An arginine, long and positively charged, juts from a helix of the target, the ribonuclease VapC from a Thermoleophilaceae bacterium, with small alanines and further arginines nearby. Against this protein we follow a 72-residue minibinder. Every structure and binding effect described here comes from prediction, and none from measurement.

Target sequence: MISPDTSVLIAGFVPTHPFHSRAARRLAAVRRDGRLVAHTLAETYAVLTAPGGPYRAGPEAVVDYLEQFLGRPPAALSGSAYADHVRRLSRLALVGGAVYDALIALTATDAGATLVSLDRRAARSYRACGVEAELLN

Starting binder: METVEEIFLRAKQAFEENPDFHEEAMEYYWEVVDEYIEDYDGDDDEDEREELREAFEFRLDTLYRYYLFRDQ

Structure prediction before any mutation:
Amino acid sequence: MISPDTSVLIAGFVPTHPFHSRAARRLAAVRRDGRLVAHTLAETYAVLTAPGGPYRAGPEAVVDYLEQFLGRPPAALSGSAYADHVRRLSRLALVGGAVYDALIALTATDAGATLVSLDRRAARSYRACGVEAELLN
Amino acid sequence: METVEEIFLRAKQAFEENPDFHEEAMEYYWEVVDEYIEDYDGDDDEDEREELREAFEFRLDTLYRYYLFRDQ
Repeated sequence: MISPDTSVLIAGFVPTHPFHSRAARRLAAVRRDGRLVAHTLAETYAVLTAPGGPYRAGPEAVVDYLEQFLGRPPAALSGSAYADHVRRLSRLALVGGAVYDALIALTATDAGATLVSLDRRAARSYRACGVEAELLN
Repeated sequence: METVEEIFLRAKQAFEENPDFHEEAMEYYWEVVDEYIEDYDGDDDEDEREELREAFEFRLDTLYRYYLFRDQ
């Protein structure tokens, strides 16, 4: 089962994105047999709707788009698992914004999902957590 | 003969020019792609044809959302 990160979900939403066609193929598979990480759901909504951002998409359009991928409930950490993973990040020397990439990767792994990504910087953070993502670029 | 990408670009242009003409346009472009995929003799992999069909449907749905709901 596969889980797309924010980079893939954005590319699928934006018809003019350079990787739209590749993202669309993988996201069609996510609709059939995939699962979102809960943080990725929120991050994608935030990025696409941001008033100062490049997309400024309508909130209802973004929710309607994301609903396609909610056949399974989004994968989320329990409060205690969340805290445990944050403690582990200190031992991995993952700091700053990389924390969110790490939590996405660890949540996907706990759910038995393989991450798909268009973001090579995020993939470095995933790899630091021992997670190999499928890169589309 | 039009490729799936060229069909998509035609659909995208049509939505940009007339965003209120969305449901009938989607059905039309889906039928055009479905005929292209059925006539694609150079590929005997039914799983690949079905994957292309699903990807195109996804992209058409995305055009609808991207242009029709922009003001909501």

Substitutions always refer to the binder, and each mutant is built on the running best and compared with it. That is initially the starting design, whose placement on the target is too uncertain to assign contacts.

The first mutant pairs F8->V in helix 1 with L52->Y in helix 3. Should the binder carry both, its predicted affinity will fall. The mutant has no reliable placement either, so contacts cannot explain the loss, and we discard it.

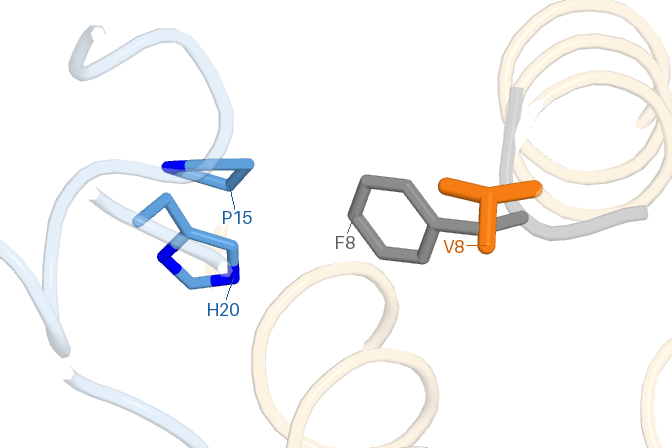
F8->V near target P15 and H20, with the old side chain gray, the new one orange and target residues blue. Only one of the repeated predictions is pictured each time, with dashes for its possible hydrogen bonds; the description keeps to bonds found in a majority of the models.

Next comes A55->M, at a helix 3 alanine with no assignable partner. Binding is expected to decrease relative to the running best. The docking remains uncertain, leaving the cause unclear, and A55 stays.

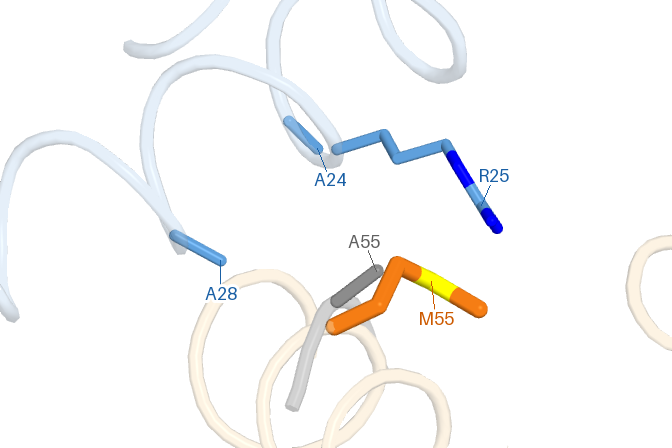
A55->M near target A24, R25 and A28.

R65->F and F69->A alter two more helix 3 residues without known partners. If we introduce them, the prediction is tighter binding. A definite complex emerges: binder F65 lies against target D64, Y65 and Q68, while binder A69 touches target A57 and forms a backbone hydrogen bond with G58. Plausibly the ring supplies a broad packing face and the alanine lets the backbones approach, though we cannot divide the credit. This becomes the running best.

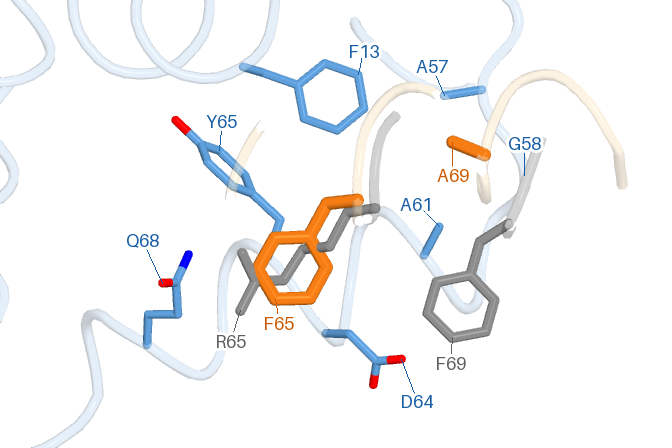
R65->F and F69->A with target F13, A57, G58, A61, D64, Y65 and Q68.

Now take A55->T and R70->Q in helix 3, where A55 only grazes target R25 and A28, and R70 has no lasting contact. In the modelled complex, this mutant binds more favorably than the running best. Q70 also lacks a partner, but T55 nestles against target A24 and R25, perhaps filling a shallow gap. Other contacts shift too: binder K12 moves from target T16 to P15, and binder F58 leaves target G12 and gains A28. We keep both substitutions.

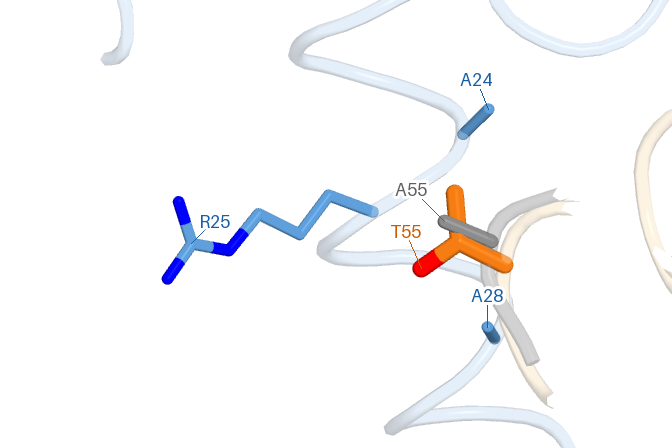
A55->T with target A24, R25 and A28.

The next mutant combines E54->D, T55->A, R59->E and F65->M. Beforehand, E54 forms a salt bridge with target R32, T55 rests on A24 and R25, R59 hydrogen-bonds to H20 and touches A24, and F65 covers target D64, Y65 and Q68. The predicted effect is strongly unfavorable. No dependable complex remains. A shortened acid, a reversed charge and reduced packing could each contribute, and we drop them all.

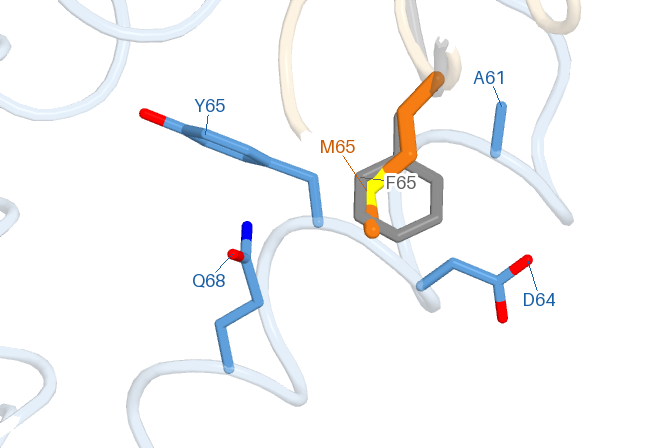
F65->M with target A61, D64, Y65 and Q68.

Consider E51->Q, R59->L, D61->W and A69->Q. E51 and D61 pair with target R25 and R31 respectively, R59 engages H20 and A24, and A69 meets A57 and G58. With these substitutions, predicted affinity falls sharply. The docking again becomes uncertain. Removing two acids that face arginines is a likely cause, although crowding at position 69 or the loss of R59 may also matter. The running best stands.

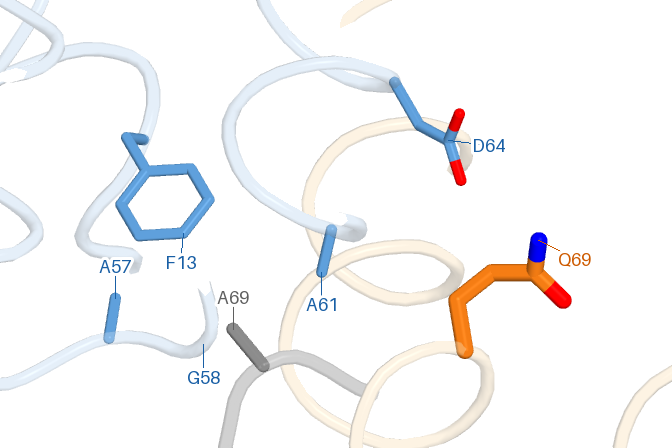
A69->Q, overlaid on the earlier complex, with target F13, A57, G58, A61 and D64.

E51->D and R59->E revisit the binder's partners for target R25 and for H20 and A24. Binding is expected to drop far below the running best. D51 loses the salt bridge and merely brushes target R32, whereas E59 still hydrogen-bonds to H20. Binder F8, T55 and L63 also lose packing. Aspartate, one carbon shorter than glutamate, may not reach R25, though the charge reversal could share the blame. Neither is kept.

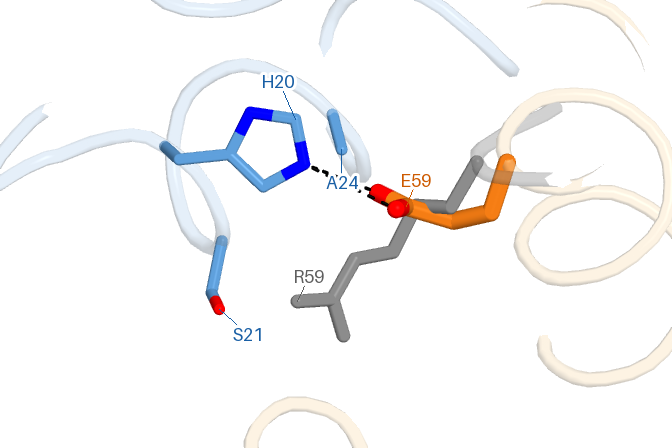
R59->E with target H20, S21 and A24.

A25->L in helix 2 and Y67->L in helix 3 replace residues with no persistent target contact. Introduce them, and we see tighter binding in the model. Neither leucine engages the target. Elsewhere, binder E48 gains a salt bridge with target R25, while binder F8 and L68 lose packing on target H20 and A61. The benefit is presumably indirect, perhaps through the arrangement of the binder's helices. Both go forward.

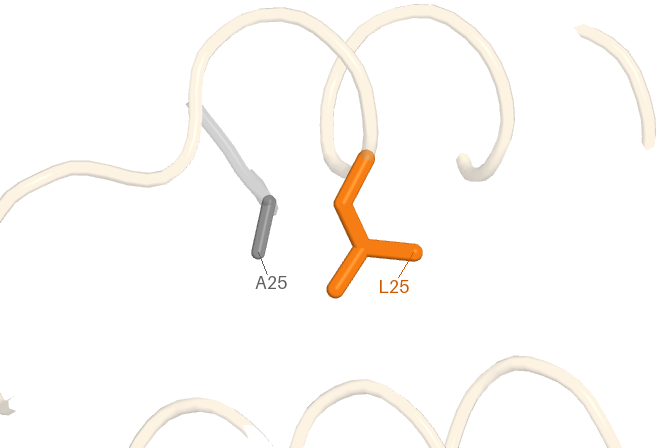
A25->L, with the old binder overlaid on the new complex and no target residue close enough to draw.

Now try E5->H and D61->E, where E5 in helix 1 skims target S21 and D61 pairs with target R31. The modelled mutant binds less favorably than the running best. H5 has no stable contact, E61 preserves the salt bridge, and binder E48 loses its link to target R25. These small changes do not clearly explain the result, and we set the mutant aside.

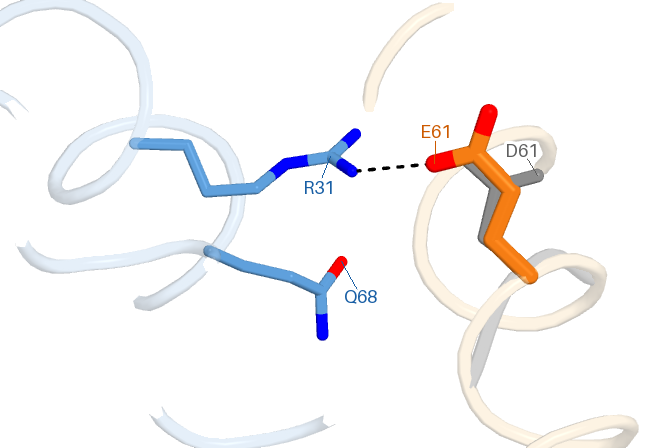
D61->E with target R31 and Q68.

R59->M stands alone, replacing a residue that lies against target H20 and A24 and hydrogen-bonds to H20. The computed effect is unfavorable. Methionine keeps only the A24 contact. Binder F8 regains target H20, and the salt bridge from binder E48 disappears. Arginine probably suits this spot because it combines a greasy stem with a polar tip. A hydrogen bond alone may not suffice, since E59 made one in a mutant that also fared badly. R59 stays.

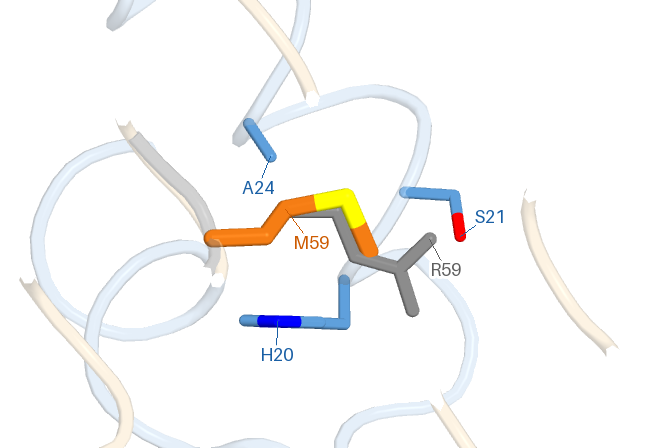
R59->M with target H20, S21 and A24.

F8->Y and L63->E change two hydrophobic residues that both rest on target P15. Should the binder carry them, its predicted affinity will fall steeply. Its placement is no longer reliable. Both add polarity beside a nonpolar proline ring, and partly burying a charge at position 63 could be especially costly. We discard the pair.

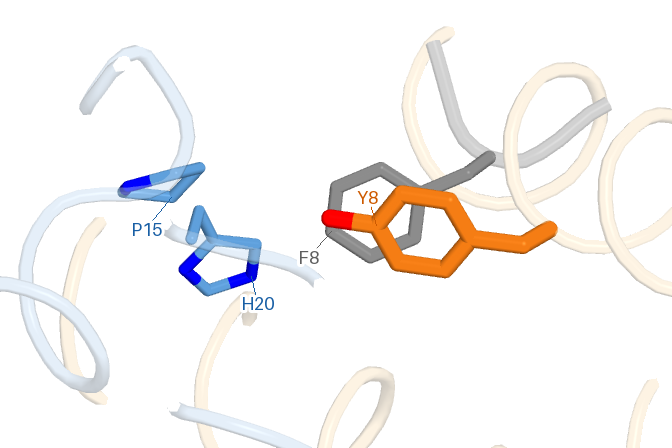
F8->Y with target P15 and H20.

E51->K and E54->N replace the glutamates paired with target R25 and R32. Binding is expected to decrease greatly, and no trustworthy complex is found. Lysine would face a like charge and asparagine cannot form a salt bridge, which suggests that these arginines need acidic partners. The glutamates remain.

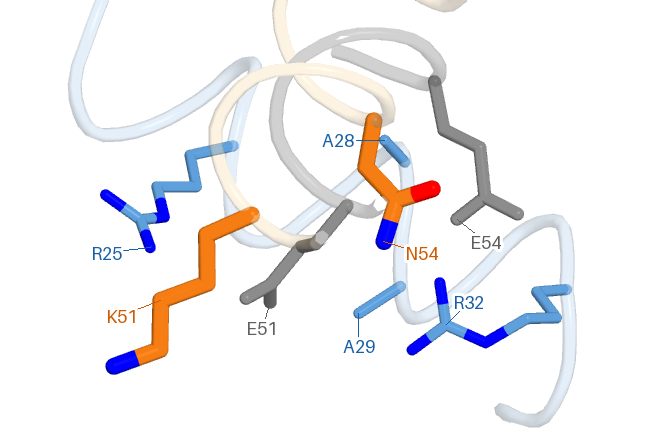
E51->K and E54->N, overlaid on the earlier complex, with target R25, A28, A29 and R32.

D44->L changes a loop residue with no regular target contact. If we introduce it, the model gives tighter binding. L44 finds no partner either, so contacts do not account for the gain. The salt bridge between binder E48 and target R25 even disappears, suggesting that it is dispensable. This mutant becomes the running best.

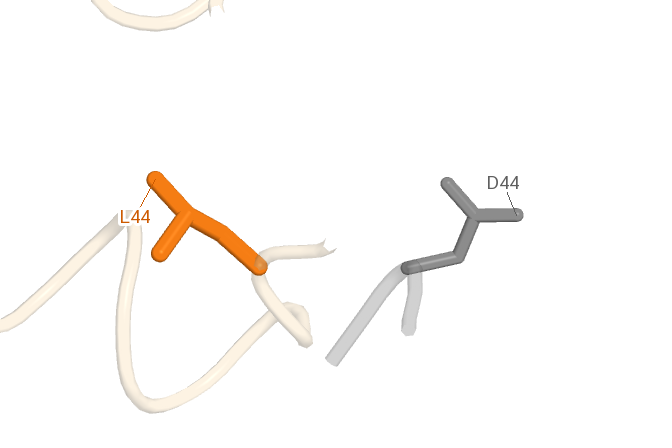
D44->L, with the old binder overlaid on the new complex and no target residue close enough to draw.

Next are K12->Y, V33->M, L68->K and Q72->E. K12 rests on target P15, V33 in helix 2 has no partner, L68 grazes target A61, and the terminal Q72 touches G58. In the computed complex, this mutant binds more favorably than the running best. Y12 keeps the proline contact, and M33 remains without one. K68 lies against target A61 and forms a salt bridge with D64. E72 spreads over target G58, E60 and A61, hydrogen-bonding to the backbone of the latter two. These additions plausibly outweigh repulsion from E60, though no substitution is tested alone. All four are kept.

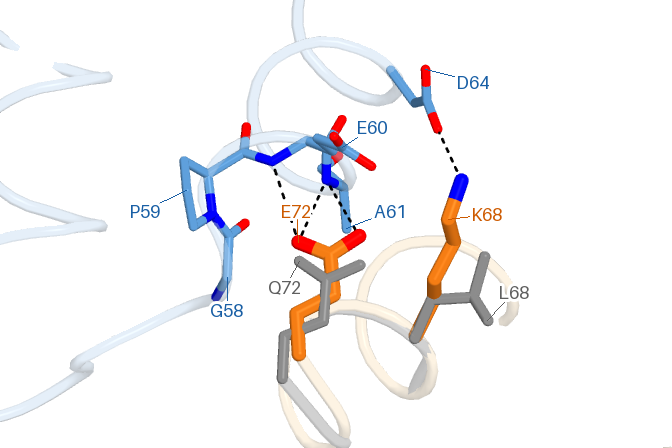
L68->K and Q72->E with target G58, P59, E60, A61 and D64.

Now consider Y12->L, E51->D, T55->W and F58->M. Y12 touches target P15, E51 pairs with R25, and T55 sits on A24 and R25. F58 reaches across target A24, L27, A28, R31, Y65, Q68 and F69. The predicted effect is highly unfavorable. L12 retains P15, but D51 turns to R32, W55 trades A24 for A28, and M58 loses target Y65 and Q68. Binder F8 and T62 also lose packing. Methionine may underfill the pocket while tryptophan crowds its edge, and aspartate again misses R25. We keep none of them.

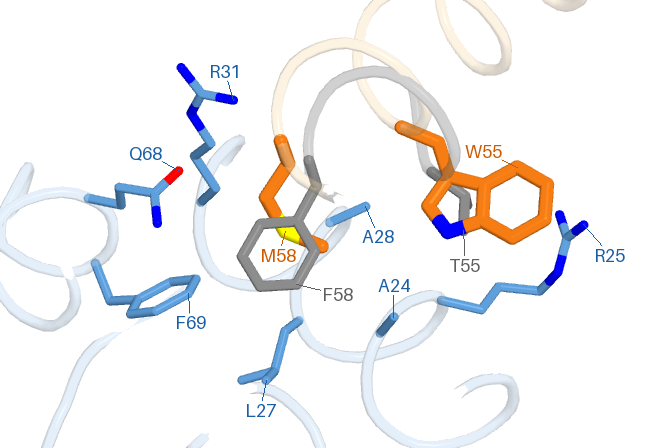
T55->W and F58->M with target A24, R25, L27, A28, R31, Q68 and F69.

D43->E and E57->D exchange acids at a loop position with no partner and a helix 3 position that just brushes target R31. With both, predicted affinity holds about steady. The contacts are unchanged, so side-chain length probably matters little at these peripheral positions. The running best stays.

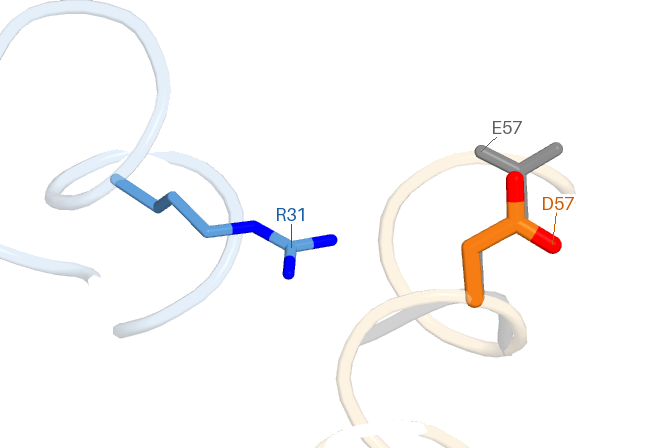
E57->D with target R31.

The best design overall carries K12->Y, A25->L, V33->M, D44->L, A55->T, R65->F, Y67->L, L68->K, F69->A, R70->Q and Q72->E. It docks confidently and is predicted to bind far better than the start.

Final binder: METVEEIFLRAYQAFEENPDFHEELMEYYWEVMDEYIEDYDGDLDEDEREELRETFEFRLDTLYFYLKAQDE

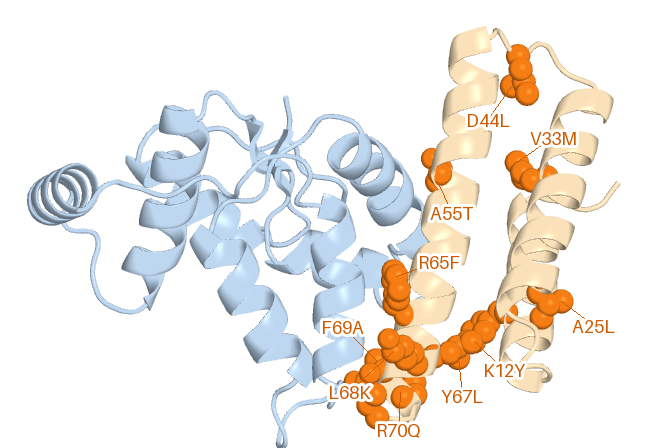
The final complex, with the target pale blue, the binder pale orange and side chains that differ from the start as orange spheres.

For this target, the predictions favor an interface carried mainly by binder helix 3, though most positions were changed only in groups. At its center, the aromatic F58 fills the pocket between two target helices, and F65 lies on target D64, Y65 and Q68. Binder T62 hydrogen-bonds to target Q68, while binder F8, Y12 and Y66 gather around target P15. Small side chains suit positions 55 and 69.

Around this core, the predictions favor matched polar partners: binder E51, E54 and D61 for target R25, R32 and R31, binder R59 for target H20, and binder K68 for target D64, with binder E72 reaching the nearby target backbone. They argue against neutralizing or reversing the acids that face the arginines, shortening E51, replacing R59, adding bulk at positions 55 or 69, giving up the rings at 58 and 65, or placing a negative charge against target P15.